# Mutating an antibody Fv against a Gilliamella DUF7336 protein

The target is a DUF7336 domain-containing protein from Gilliamella: MQKIYYLYHVRYEDTDDEDVKVIGIYSSRKQAKLAIERMKKKPGFIDFPDDFQIIQDVINREGWLEGFVTC

The starting Fv, numbered sequentially along its heavy (H:) and light (L:) chains, is: VH: EVQLVQSGAEVKKPGESLNISCKASGYDITDYYIAWVRQLPGKGLEWMGIIRPIKGDTRYSPSFQGQVTISADKSISTAYLQWRSLKASDSAVYYCARDLGALKRFDLWGRGTLVTVSS VL: QSVLTQPPSVSGAPGQRVTISCAGSSSNISAGNDFYWYQQLPGTAPKLLIYGNSYRLSGVPDRFSGSKSGTSASLAITGLQAEDEADYYCQSVDTTGGRRRVFGTGTKVTVL

All structures and binding changes here are computational predictions, unconfirmed by measurement.

## H:Lys104 to Arg and L:Tyr55 to Asn

H:Lys104, in CDR-H3, forms salt bridges with target Glu13, Asp14 and Glu18, while L:Tyr55, in CDR-L2, has no stable contact. For binding, the pair is predicted to be strongly detrimental. No reliable pose emerges. Arginine's broader head may fit poorly among the acids, but the two mutations cannot be separated here. The starting design remains the template, our best so far.

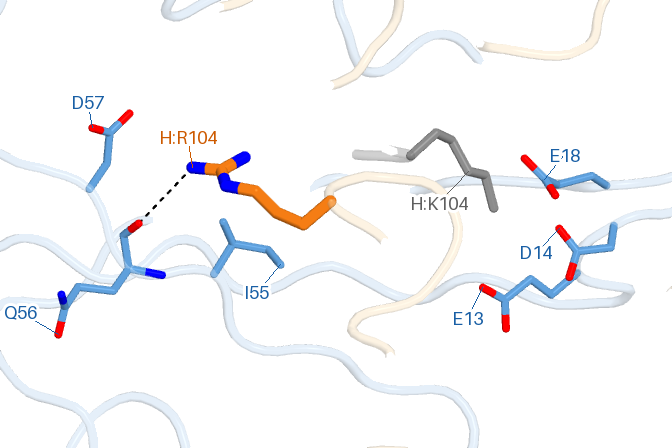
H:Lys104 to Arg near target Glu13, Asp14 and Glu18, with the old side chain gray, the new one orange and target residues blue. Dashes in these pictures mark polar contacts in a single prediction; the text counts only contacts that most of the models share.

## H:Gly101 to Ser

This CDR-H3 glycine grazes target Glu13 and Gln53. The predicted outcome is a loss of affinity. The mutant has no dependable pose, so we can only infer that the loop needs glycine's small size or backbone freedom.

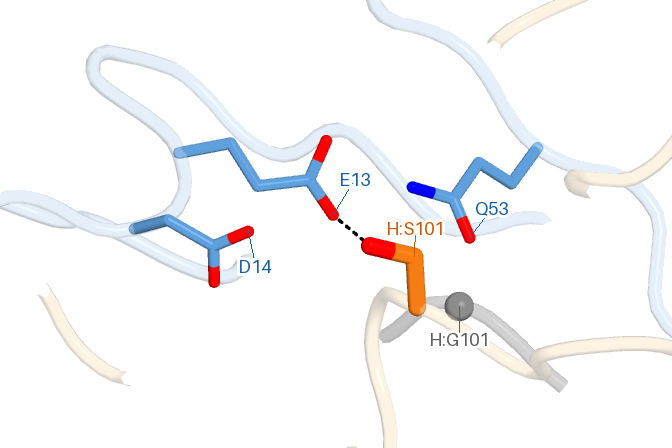
H:Gly101 to Ser, with target Glu13, Asp14 and Gln53.

## L:Tyr55 to Thr

The CDR-L2 tyrosine, without a steady partner, now changes alone. The modelled complex seems just as tightly bound. Threonine finds no partner either, so the template stays.

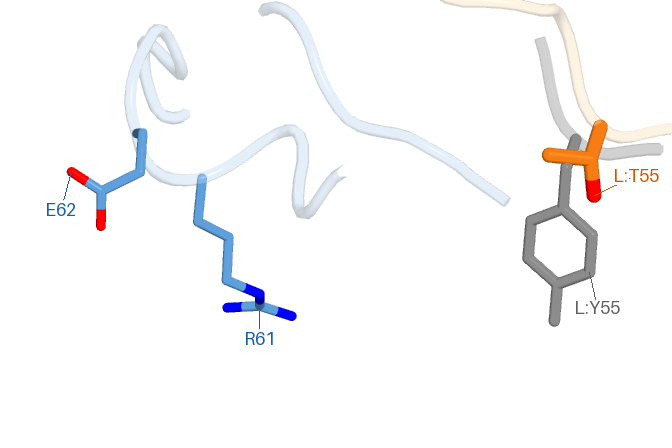
L:Tyr55 to Thr, with target Arg61 and Glu62.

## H:Ala102 to Leu

H:Ala102, in CDR-H3, rests against target Tyr8, and its backbone hydrogen-bonds to Gln53. The mutation is predicted to benefit binding. Leucine keeps both contacts and also packs against Val10, Val20 and Gln53, probably covering a largely nonpolar strand surface that alanine was too short to fill.

Elsewhere, H:Asp28 and H:Asp31 gain salt bridges to target Lys33, and H:Tyr32 a hydrogen bond to Arg29, while L:Arg99 loses its bond to the Thr15 backbone. This mutant becomes the template.

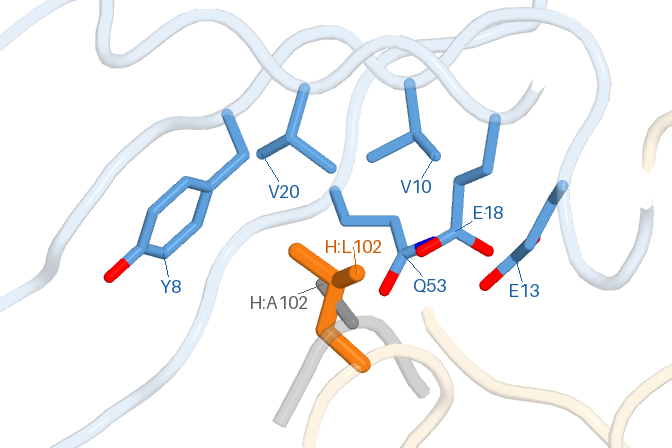
H:Ala102 to Leu, with target Tyr8, Val10, Val20 and Gln53.

## L:Tyr55 to Asn

In the new template, L:Tyr55 lies against target Gly63 and Leu65. We get no predicted change in affinity. Asparagine gives up that packing, while L:Arg99 picks up the Thr15 backbone and a salt bridge to Asp16. Either the ring contributes little or these gains offset it. Tyrosine stays.

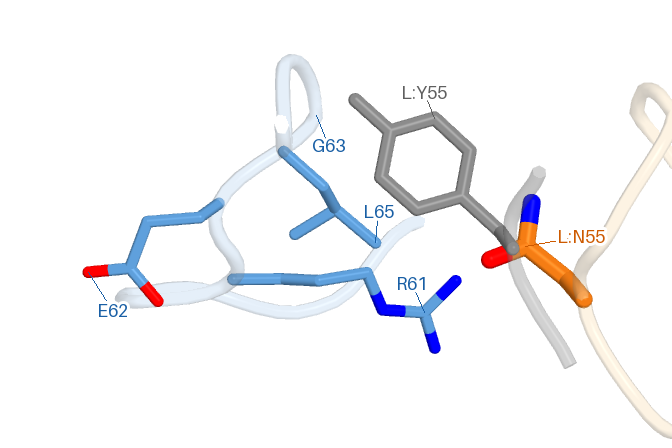
L:Tyr55 to Asn, with target Arg61, Gly63 and Leu65.

## H:Tyr33 to Phe and L:Tyr55 to Asn

H:Tyr33, in CDR-H1, hydrogen-bonds to target Glu13 and Gln53 and packs against Glu13; L:Tyr55 touches Gly63 and Leu65. With both mutations, the modelled complex seems more loosely bound. Phenylalanine only packs against Gln53, and asparagine just brushes Arg61. Since asparagine alone was neutral on this template, the missing hydroxyl at H:33 is the likely cause: Glu13 loses a polar partner.

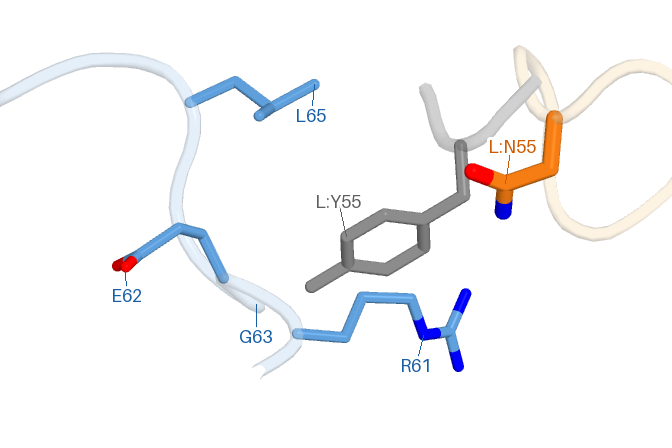
L:Tyr55 to Asn, with target Arg61, Glu62, Gly63 and Leu65.

## L:Ser54 to His

This CDR-L2 serine scarcely reaches target Leu65. For binding, the change is computed to be neutral. Histidine does pack against Leu65, but the added contact apparently counts for little, and it is not carried forward.

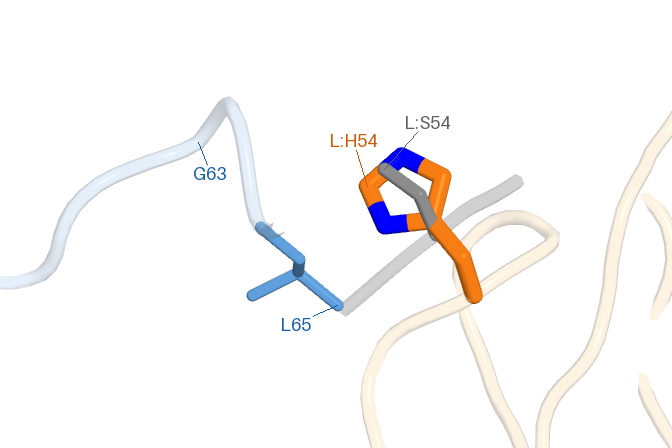
L:Ser54 to His, with target Gly63 and Leu65.

## H:Arg52 to Leu and H:Leu102 to Met

H:Arg52, in CDR-H2, pairs with target Glu13 and Asp51, and H:Leu102 covers Tyr8, Val10, Val20 and Gln53. The prediction is a large loss of affinity. No convincing pose is found. Removing a positive charge between two acids could be costly, as could trading branched leucine for flexible methionine, but neither is tested alone.

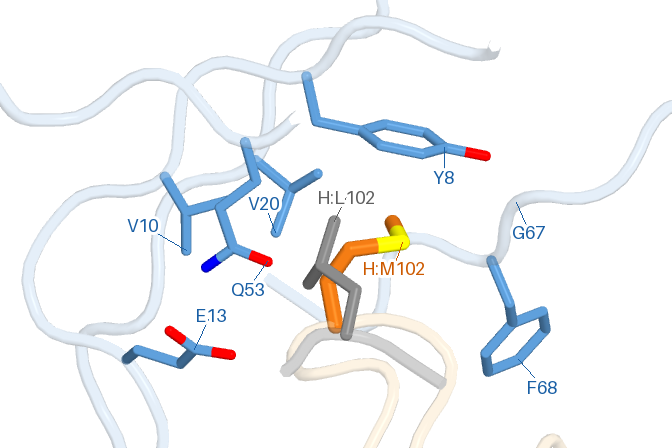
H:Leu102 to Met, with target Tyr8, Val10, Val20 and Gln53.

## H:Tyr33 to Arg and L:Gly98 to Val

H:Tyr33 hydrogen-bonds to target Glu13 and Gln53, while L:Gly98, in CDR-L3, only skims Asp14. The modelled complex seems more tightly bound, and both mutations enter the template. Arginine forms a salt bridge with Glu13 and packs against Gln53. Valine still only skims Asp14, and L:Arg99 switches its salt bridge from Glu18 to Asp16. A charged partner for Glu13 is a plausible explanation, though the credit belongs to the pair.

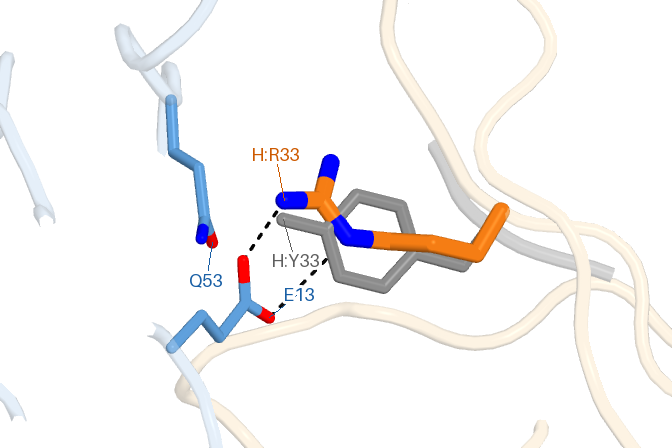
H:Tyr33 to Arg, with target Glu13 and Gln53.

## L:Thr95 to Asn

This CDR-L3 threonine has no persistent contact with the target. Its replacement is predicted to be neutral for binding. Asparagine, another small polar residue, makes none either, and threonine stays.

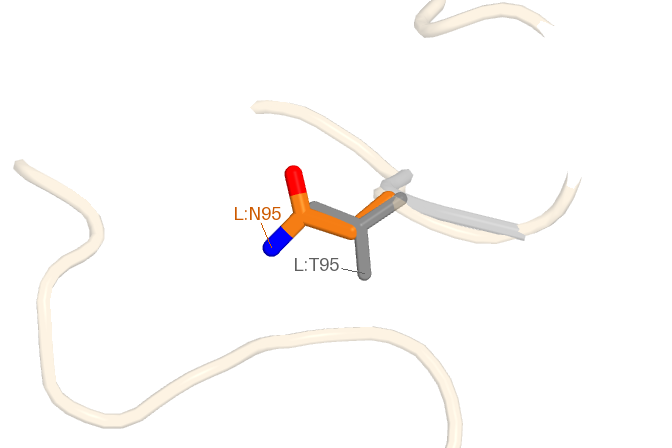
L:Thr95 to Asn, with no target residue near enough to draw.

## L:Tyr51 to Phe

This framework tyrosine hydrogen-bonds to target Arg61. The computed affinity is essentially unchanged. Phenylalanine packs against Arg61 instead, suggesting that the hydroxyl is dispensable while the ring remains. The template is retained.

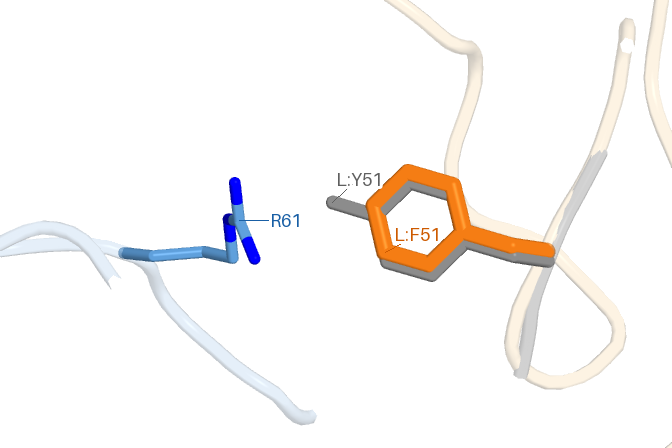
L:Tyr51 to Phe, with target Arg61.

## H:Leu102 to Trp and L:Arg101 to His

H:Leu102 sits on the strand patch around target Tyr8, and L:Arg101, in CDR-L3, forms a salt bridge with Asp14. With these mutations, the complex is predicted to be far more loosely bound. It has no trustworthy pose. Tryptophan may be too bulky for the patch, and histidine is shorter than arginine and mostly uncharged; either or both could be responsible.

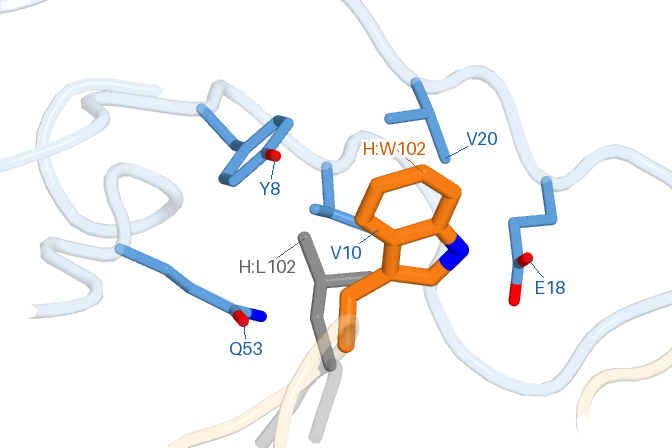
H:Leu102 to Trp, with target Tyr8, Val10, Val20 and Gln53.

## L:Arg101 to Lys

The arginine paired with target Asp14 now changes alone, keeping its charge. For binding, this is predicted to be detrimental. Lysine holds no steady contact, and H:Lys104 loses its salt bridge to Glu18. Charge alone seems insufficient: Asp14 probably needs arginine's reach and its forked hydrogen-bonding head.

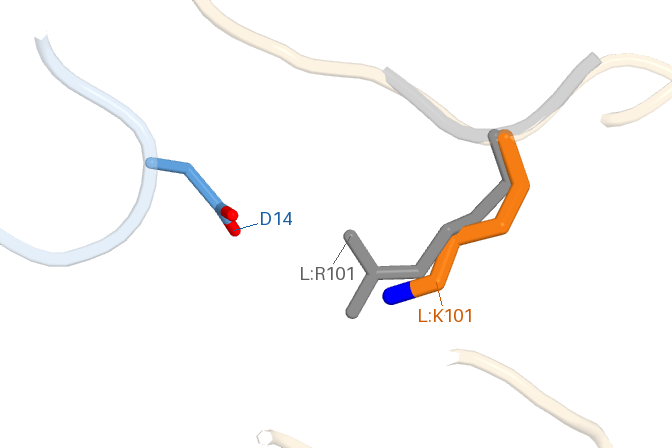
L:Arg101 to Lys, with target Asp14.

## H:Arg33 to Phe and L:Tyr55 to Asn

H:Arg33 pairs with target Glu13 and touches Gln53. L:Tyr55 packs against Gly63 and Leu65 and hydrogen-bonds to the Gly63 backbone. The predicted outcome is a large loss of affinity.

Phenylalanine keeps only the Gln53 contact, and asparagine merely brushes Arg61, Glu62, Gly63 and Leu65. New bonds from H:Arg52 to the Asp50 backbone and from H:Lys104 to Glu13 do not make up the difference. As asparagine was neutral on an earlier template, suspicion again falls mainly on placing a nonpolar ring beside Glu13.

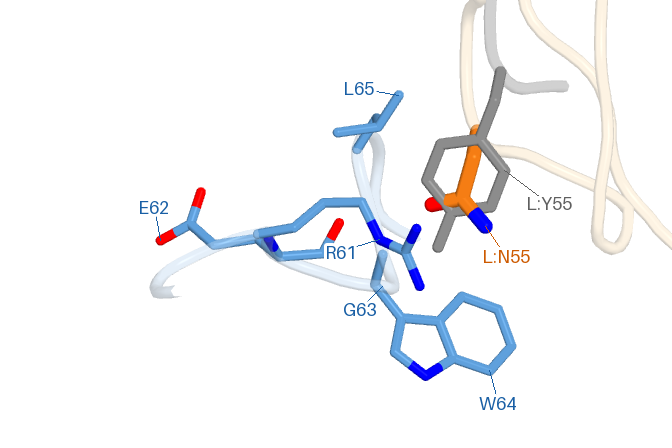
L:Tyr55 to Asn, with target Arg61 through Leu65.

## H:Leu102 to Pro and L:Val98 to Gly

H:Leu102 combines nonpolar packing with a backbone hydrogen bond to target Gln53, while L:Val98 lightly touches Asp14. The modelled complex seems more loosely bound.

Proline packs against Tyr8, Val10, Val20 and Ile55, but the Gln53 bond is gone, as fits a residue with no backbone NH. Glycine touches Asp14 as lightly as valine did. H:Arg33 also lets go of Gln53, and H:Arg59 and L:Arg99 lose bonds to Asp14. Proline may disturb the fit of CDR-H3, though the return to glycine could contribute too.

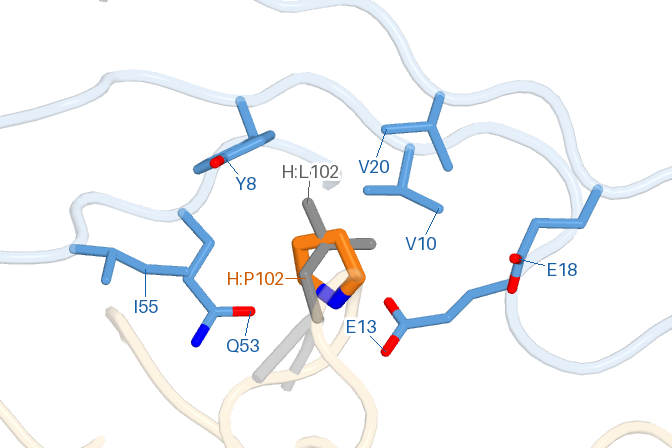
H:Leu102 to Pro, with target Tyr8, Val10, Val20, Gln53 and Ile55.

## H:Lys55 to Tyr

H:Lys55, in CDR-H2, packs against target Asp50 and forms a salt bridge with Asp51. The mutation is predicted to be strongly beneficial for binding, and it joins the template.

Tyrosine keeps the Asp50 packing without the salt bridge. H:Arg52 exchanges its Asp51 bridge for a hydrogen bond to the Asp50 backbone, H:Asp31 packs against Arg29, and L:Val93 against Asp14. Meanwhile H:Asp28 releases Lys33, and H:Arg33 releases Gln53. These exchanges do not readily explain so large a gain; perhaps the broad ring seats the Fv better against this loop.

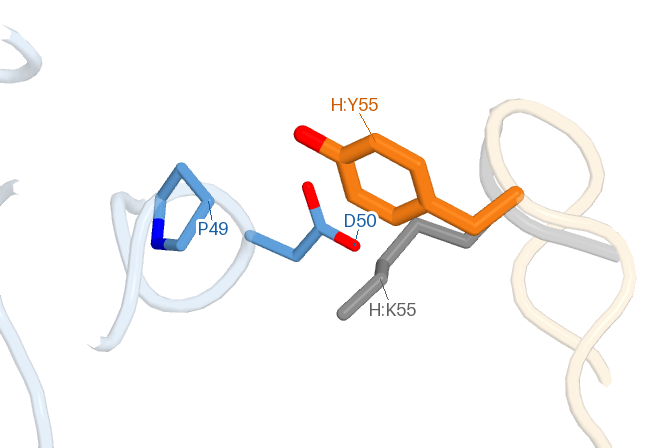
H:Lys55 to Tyr near target Pro49 and Asp50, with the old binder superimposed on the new pose.

## H:Asp31 to Ser and H:Tyr32 to Phe

Both CDR-H1 residues face a target helix. H:Asp31 packs against Arg29 and forms salt bridges with Arg29 and Lys33, and H:Tyr32 hydrogen-bonds to Arg29. The computed affinity falls sharply.

Serine retains only the packing, and phenylalanine hardly reaches Arg29. H:Asp28 regains Lys33, but that is not enough. The basic helix probably needs these polar partners, although their separate contributions are unknown.

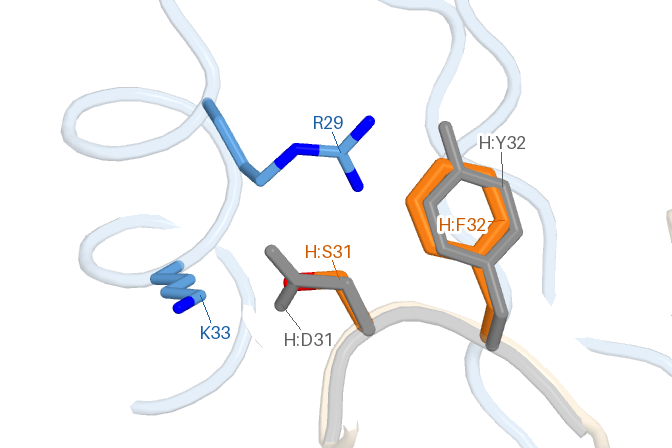
H:Asp31 to Ser and H:Tyr32 to Phe, with target Arg29 and Lys33.

## H:Tyr55 to Ser

The CDR-H2 tyrosine lies against target Asp50. With serine, the modelled complex seems more loosely bound, so tyrosine stays.

Serine still touches Asp50, and three contacts return: H:Asp28 with Lys33, H:Arg33 with Gln53, and H:Arg52 with Asp51. However, H:Asp31 loses its packing on Arg29, L:Val93 on Asp14, and L:Thr95 on Thr15. The arrangement resembles that with lysine, suggesting that the ring supports a better overall fit than either a small hydroxyl or a flexible cation.

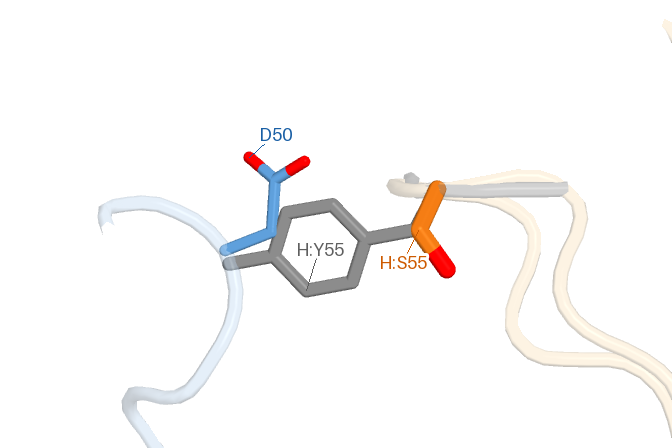
H:Tyr55 to Ser near target Asp50, with the old binder superimposed on the new pose.

## The resulting design

The best design carries H:Tyr33 to Arg, H:Lys55 to Tyr, H:Ala102 to Leu and L:Gly98 to Val. It is predicted to bind far better than the starting Fv, with a confidently modelled interface.

Its sequence is: VH: EVQLVQSGAEVKKPGESLNISCKASGYDITDYRIAWVRQLPGKGLEWMGIIRPIYGDTRYSPSFQGQVTISADKSISTAYLQWRSLKASDSAVYYCARDLGLLKRFDLWGRGTLVTVSS VL: QSVLTQPPSVSGAPGQRVTISCAGSSSNISAGNDFYWYQQLPGTAPKLLIYGNSYRLSGVPDRFSGSKSGTSASLAITGLQAEDEADYYCQSVDTTGVRRRVFGTGTKVTVL

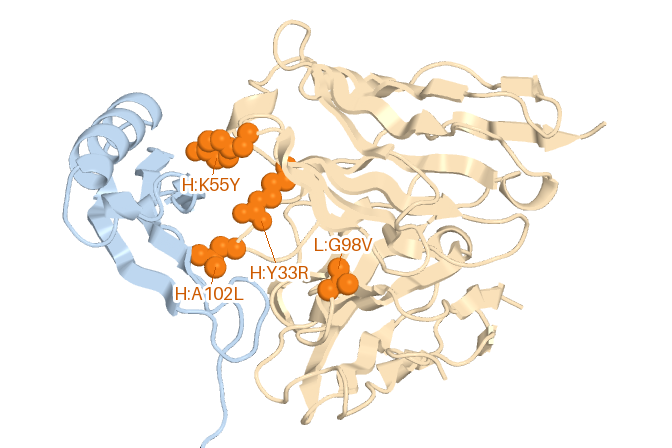
The final complex, with the target pale blue, the binder pale orange and side chains that differ from the start as orange spheres.

## What this target wants from a binder

The predictions favor positive side chains around the target's acidic loop: H:Arg33 at Glu13, H:Arg59 and L:Arg101 at Asp14, and H:Lys104 at Asp14 and Glu18. Shape appears to matter alongside charge, since lysine does not substitute for L:Arg101. The basic helix favors the opposite chemistry, with H:Asp31 and H:Tyr32 meeting Arg29 and H:Asp31 also reaching Lys33.

On the strands, the models prefer a medium, branched hydrophobe at H:102, covering Tyr8, Val10 and Val20 while its backbone bonds to Gln53. H:Leu103 rests alongside on Ile55. At Asp50 they prefer tyrosine at H:55, even at the cost of a salt bridge, with H:Arg52 holding the target backbone.

They argue against serine at H:101, phenylalanine at H:33, and stripping the polar groups from H:31 and H:32 together. Methionine, tryptophan and proline at H:102, leucine at H:52 and arginine at H:104 also merit caution, though each fared poorly only alongside another mutation. The single substitutions tried at L:51, L:54, L:55 and L:95 make little predicted difference.